# Shaping a minibinder against a DUF2787 protein

The target is a DUF2787 domain-containing protein from Aeromonadaceae.

Target sequence: MSNRDIALNWQGLSLPVSRQLAVCLTDLLNGHHPAWPQARAVTMNFRDPDYGPESGGFHPVEIRLQRQGNLWSLVYITDFSYVGMGDYAELAKEVDFDFSSQEGLVAYAHVVPLSELGEFYELWEGNFLTYLSLGVYAITVATG

Starting binder: NEIIKKLIKELADLLKEMRKRIIEDDDDDEETEELLKRYIEVLDELVDEVEDDDDDDDDEIKLYRALIRLLIRMLQQLFFGIR

All structures and binding effects here, however plausible, are computed rather than measured.

## The binder's third helix and the target's loops

The Phe80Tyr + Gly81Tyr variant is predicted to bind more strongly than the starting binder and becomes the reference, the design to beat. Near the end of binder helix 3, Gly81 only grazes target Phe58, whereas Tyr81 rests against both Phe58 and Leu134. Tyr80 brushes target Ser55 and Gly57, where phenylalanine had no lasting contact. Covering more nonpolar surface may help, though neither substitution is tested alone.

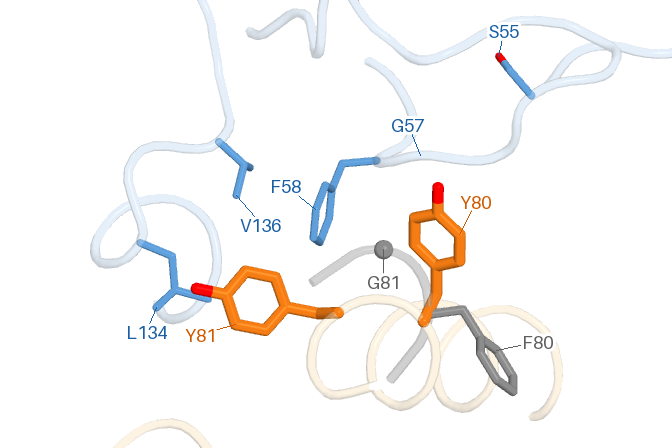
Phe80Tyr + Gly81Tyr near target Gly57, Phe58 and Leu134, with old side chains gray, new ones orange and target residues blue. In every panel, a dashed line is a polar contact in that particular model; the description keeps to bonds found in a majority of the models.

With Leu70Pro + Gln77Tyr, the reference is expected to remain by far the better binder. Binder Leu70 touches target Glu94, Val95, Val106 and Phe120; proline keeps only Phe120 and, lacking a backbone NH, probably disrupts helix 3. Tyr77 trades glutamine's hydrogen bonds to target Gly57 and Tyr131 for one to His59.

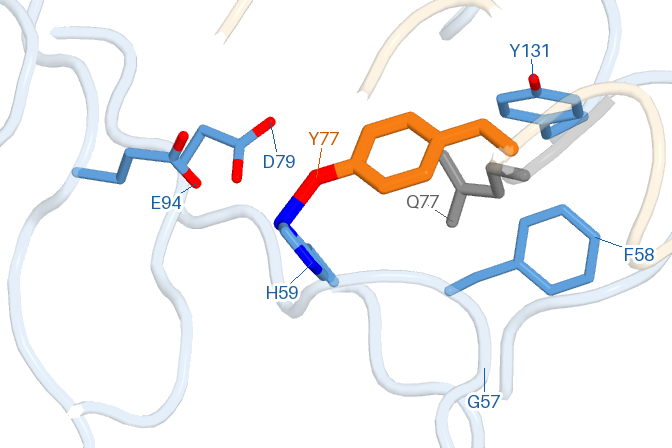
Gln77Tyr beside target Gly57, His59 and Tyr131.

The predicted outcome for Glu60Val + Tyr80His, relative to the reference, is a large loss. Valine gives up Glu60's faint contact with target His110, while His80 actually lies more closely against target Gly57 and Phe58. These contacts do not explain so large a drop.

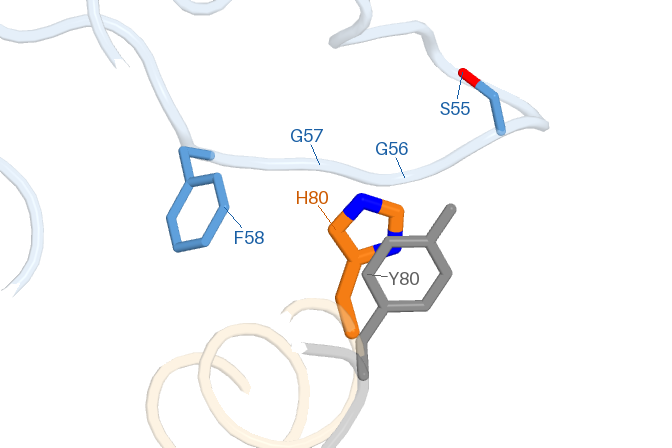
Tyr80His beside target Ser55, Gly57 and Phe58.

The Ala12Arg + Leu67Phe + Arg73Asp variant is modelled as a much weaker binder than the reference. Arg12, on helix 1, gains a salt bridge to target Glu119, and Phe67 keeps contact with target Phe120. However, Arg73's salt bridges to target Asp79 and Glu94 vanish, and aspartate puts a negative charge beside Glu94. That repulsion is a likely culprit.

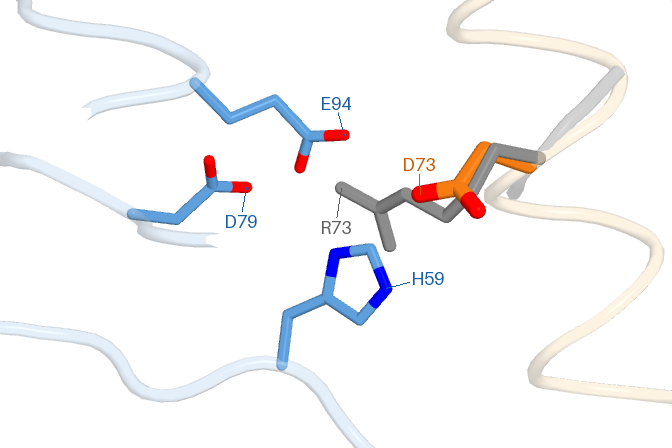
Arg73Asp beside target His59, Asp79 and Glu94.

## The target's helical face and nearby strands

With Arg19Asn + Met74Tyr, the reference is predicted to be outperformed, and both substitutions are carried forward. On helix 1, Asn19 preserves arginine's hydrogen bond to target Asn127 and touches Thr130. On helix 3, Met74 contacts target Phe120, Trp124 and Asn127, while Tyr74 lies across Leu123, Asn127 and Tyr131. A broad ring may suit this partly polar surface.

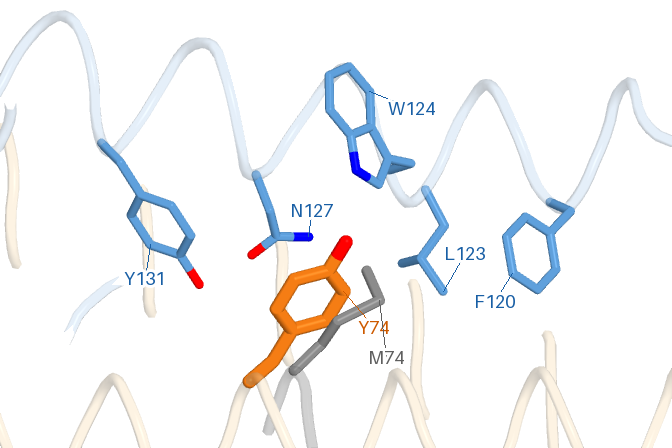
Met74Tyr among target Phe120, Leu123, Asn127 and Tyr131.

For Leu63Phe + Leu67Gln + Arg73Pro, the computed outcome against the reference is a loss. Phe63 reaches target His110 and Val112, but Gln67 leaves target Phe120, and Pro73 forfeits both salt bridges. The binder shifts, and its Asn19 loses the bond to target Asn127. Proline within the helix may again be disruptive.

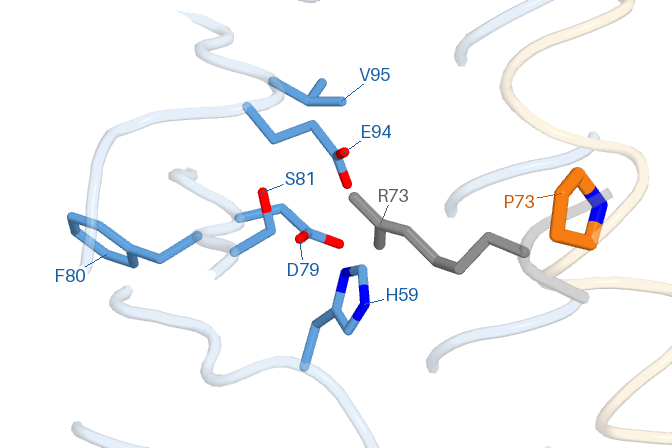
Arg73Pro near target His59, Asp79 and Glu94.

The Asp59Ile + Lys62Ile variant is a stronger predicted binder than the reference and replaces it. At the start of helix 3, Ile59 contacts target Val112 and Glu116, whereas aspartate touched His110. Ile62 now settles against that histidine, which lysine only skimmed. Nonpolar side chains plausibly fit better here because they shed water more cheaply than charged ones.

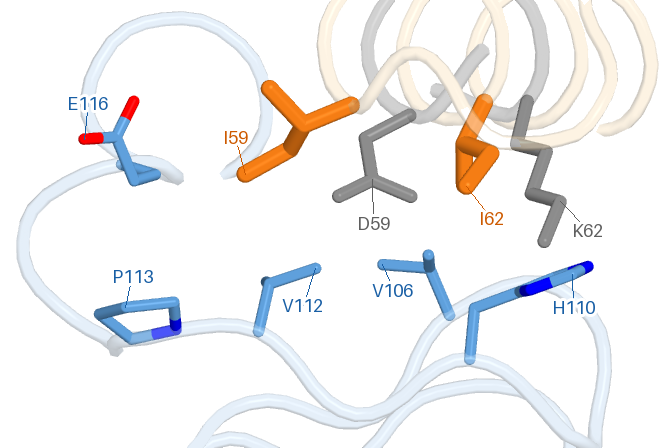
Asp59Ile + Lys62Ile near target His110, Val112 and Glu116.

With Arg73Gln + Tyr81Gly, the reference is expected to be roughly matched, and it stays. Gln73 replaces two salt bridges with a hydrogen bond to target Glu94, and Gly81 abandons target Phe58, Leu134 and Val136. New helix 1 contacts, including a salt bridge from binder Lys16 to target Glu122, may compensate. Neither Arg73 nor Tyr81 appears indispensable.

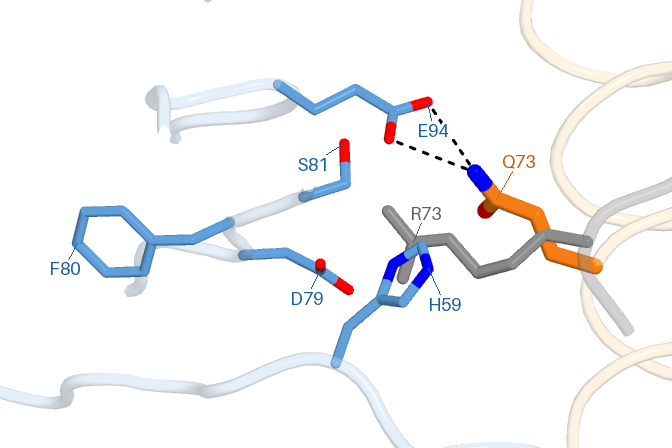
Arg73Gln near target His59, Asp79 and Glu94.

## Around target Phe58, Phe120 and Tyr131

The predicted result of Leu67Asp + Gln77Glu is a loss against the reference. Asp67 scarcely reaches target Phe120, against which leucine sat, and brings charge to a hydrophobic patch. Glu77 keeps the hydrogen bond to target Tyr131 but loses glutamine's bond to the target His59 backbone.

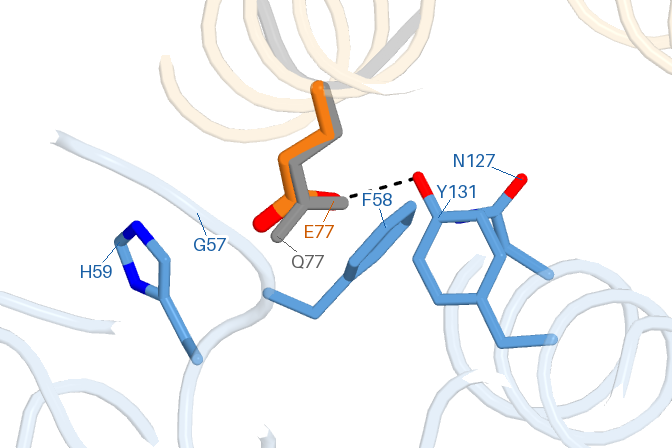
Gln77Glu beside target Phe58, His59 and Tyr131.

The Leu15Phe + Gln77Asn + Tyr80Phe variant is predicted to bind far more weakly than the reference. Phe15 spreads from target Asn127 onto Leu123 and Gly126, while binder Asn19 switches its hydrogen bond from target Asn127 to Thr130. The shorter Asn77 misses the target His59 backbone, and Phe80 loses target Gly56. No single change clearly accounts for the drop.

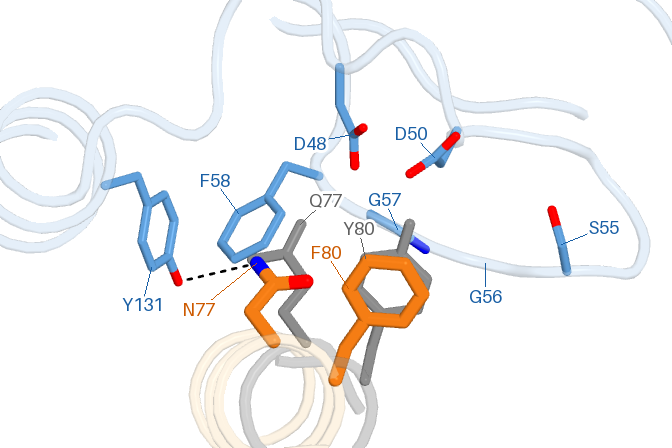
Gln77Asn + Tyr80Phe near target Gly56, Phe58 and Tyr131.

With Leu67Arg + Leu70Phe + Gln77Glu, modelled binding is about level with the reference, which is retained. Arg67 stays against target Phe120 and forms a salt bridge with Glu119. Phe70 keeps leucine's contacts with target Phe120, Leu123 and Trp124 and adds Asn127. Glu77 again loses the backbone bond, yet is tolerated here, suggesting that Asp67 was the earlier liability.

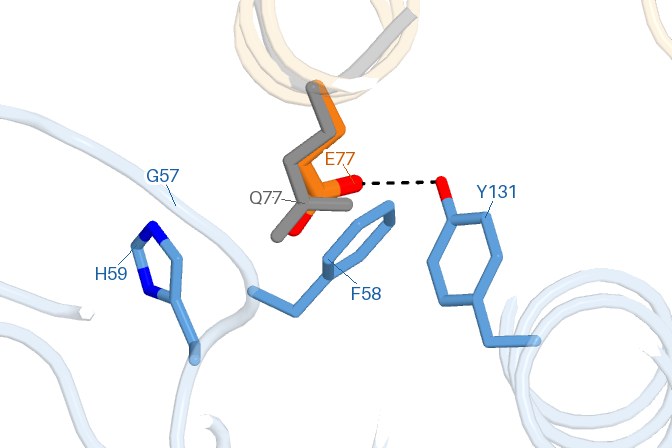
Gln77Glu near target Gly57, Phe58 and Tyr131.

For Ile62His + Tyr81Asp, the computed outcome is a large loss relative to the reference. His62 still touches target His110, but Asp81 retains only target Phe58, losing Leu134 and Val136. Since glycine was tolerated at 81, lost packing seems an insufficient explanation; charge beside nonpolar residues, or the more polar residue at 62, may matter more.

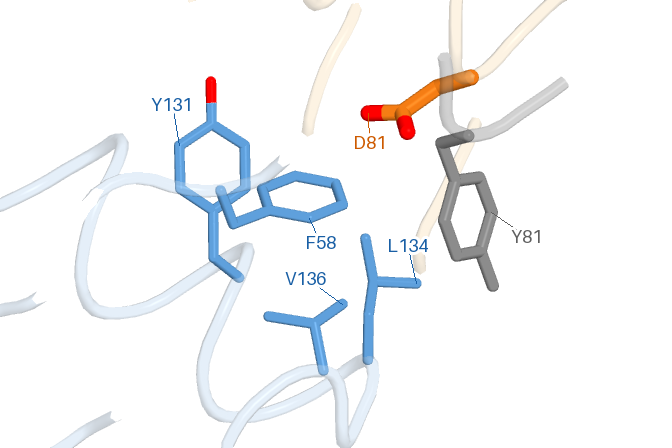
Tyr81Asp beside target Phe58, Leu134 and Val136.

The Leu15Thr + Leu63Val + Leu67Phe variant is predicted to bind better than the reference and takes its place. Thr15 contacts target Leu123 instead of Asn127, and Val63 sits against target Leu117, which leucine only brushed. Phe67 extends beyond target Phe120 to Glu119 and Leu123. Better packing is a reasonable inference, but Phe67 also appeared in a much weaker candidate, so its own contribution is uncertain.

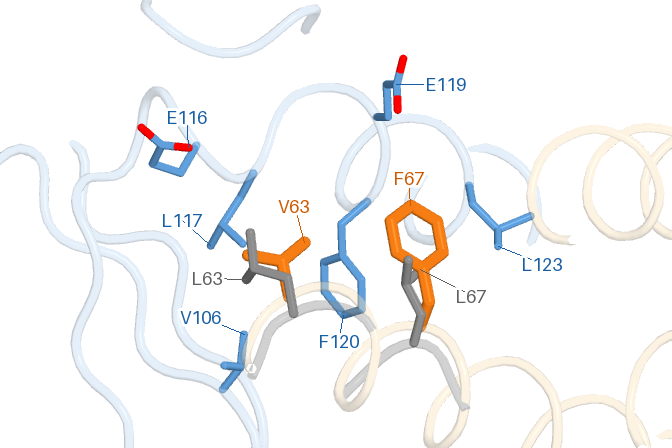
Leu63Val + Leu67Phe near target Leu117, Phe120 and Leu123.

With Phe67Tyr + Arg73Ala, the reference is expected to be about equalled, and remains in place. Tyr67 keeps target Phe120 and Leu123 and adds a hydrogen bond to the Phe120 backbone. Ala73 loses both salt bridges and barely reaches target His59. Unless tyrosine offsets a real cost, those bridges contribute little.

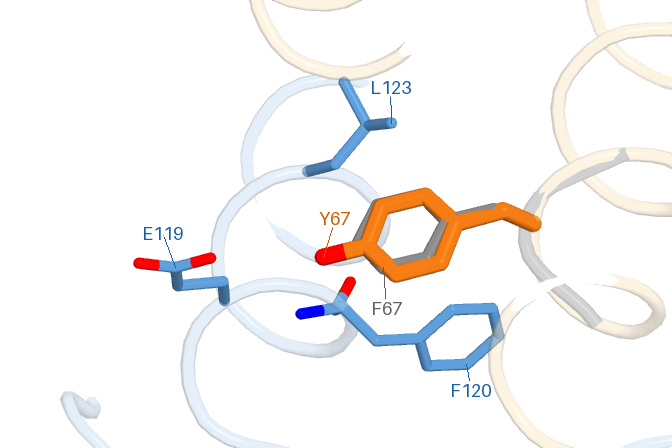
Phe67Tyr beside target Glu119, Phe120 and Leu123.

## The two ends of the interface

The predicted outcome of Ala12Asp + Ile62Glu + Tyr81Arg, compared with the reference, is a loss. Asp12, like alanine, only grazes target Leu123. Glu62 adds a hydrogen bond to target His110, while Arg81 keeps target Phe58 but loses Leu134 and Val136. The new bond may not repay the cost of putting charges at formerly uncharged contacts.

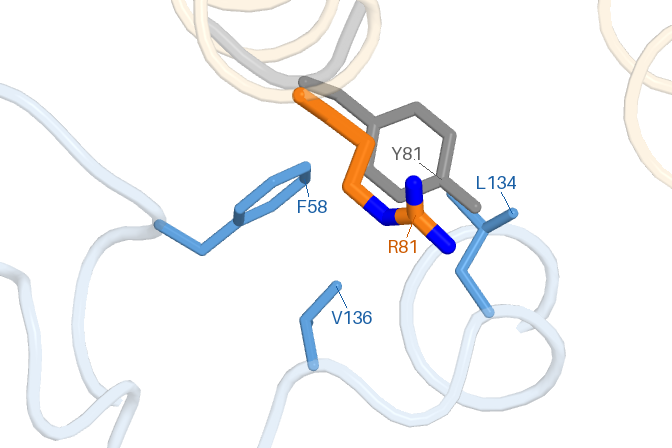
Tyr81Arg beside target Phe58, Leu134 and Val136.

The Ile62His + Ala66Phe + Tyr80His variant is a weaker predicted binder than the reference. His62 stays on target His110, and Phe66 adds target Glu94, Val95 and Ala107 to alanine's contacts with Val106 and Phe120. His80 keeps target Gly57 but loses Gly56 and Phe58. Each histidine has appeared in another losing candidate, though never alone.

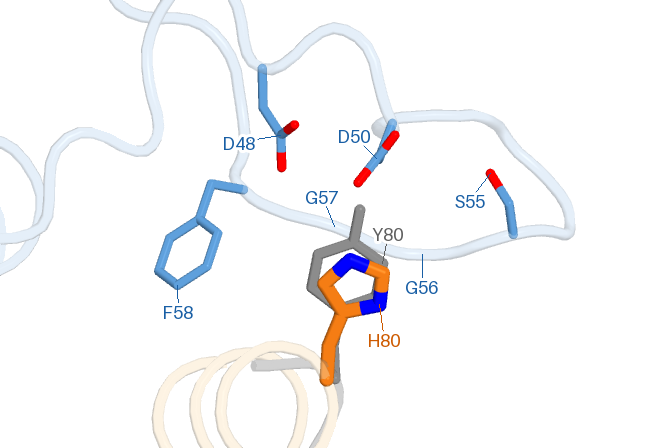
Tyr80His beside target Gly56, Gly57 and Phe58.

## What the target asks of a binder

The best design carries Leu15Thr + Arg19Asn + Asp59Ile + Lys62Ile + Leu63Val + Leu67Phe + Met74Tyr + Phe80Tyr + Gly81Tyr. It is predicted to bind far better than the starting binder, with a confidently modelled interface.

Final binder: NEIIKKLIKELADLTKEMNKRIIEDDDDDEETEELLKRYIEVLDELVDEVEDDDDDDDIEIIVYRAFIRLLIRYLQQLFYYIR

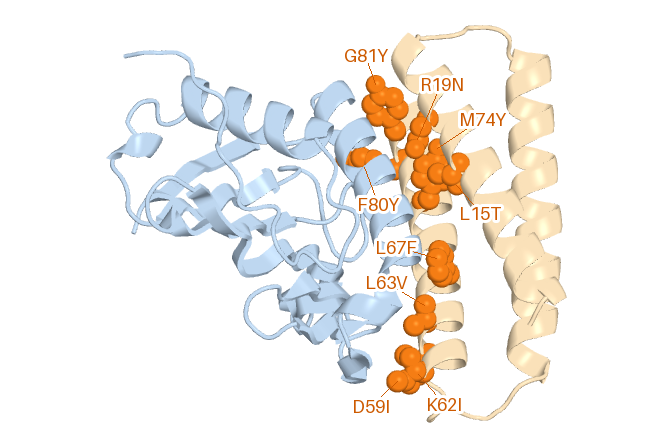
The final complex, with the target pale blue, the binder pale orange and side chains that differ from the start as orange spheres.

The predictions favor a largely nonpolar face on binder helix 3. Ile59, Ile62 and Val63 cover target Val112, His110 and Leu117, while Phe67, Leu70 and Leu71 meet the patch around target Phe120 and Leu123. Binder position 67 seems to suit a ring or a long side chain able to reach that patch. Tyrosines at binder 74, 80 and 81 contact target Tyr131, the Gly56–Phe58 loop and Leu134, although Tyr81 can be spared in one combination.

The favored polar contacts join binder Gln77 to target His59 and Tyr131, and binder Asn19 to target Asn127 and Thr130. Binder Arg73 complements target Asp79 and Glu94, but neutral glutamine and alanine appear tolerable.

The predictions disfavor candidates with proline inside helix 3, aspartate at binder 67 or 73, charge at 81, histidine or glutamate at 62, or histidine at 80. Because every substitution came with others, these preferences remain inferences from combinations.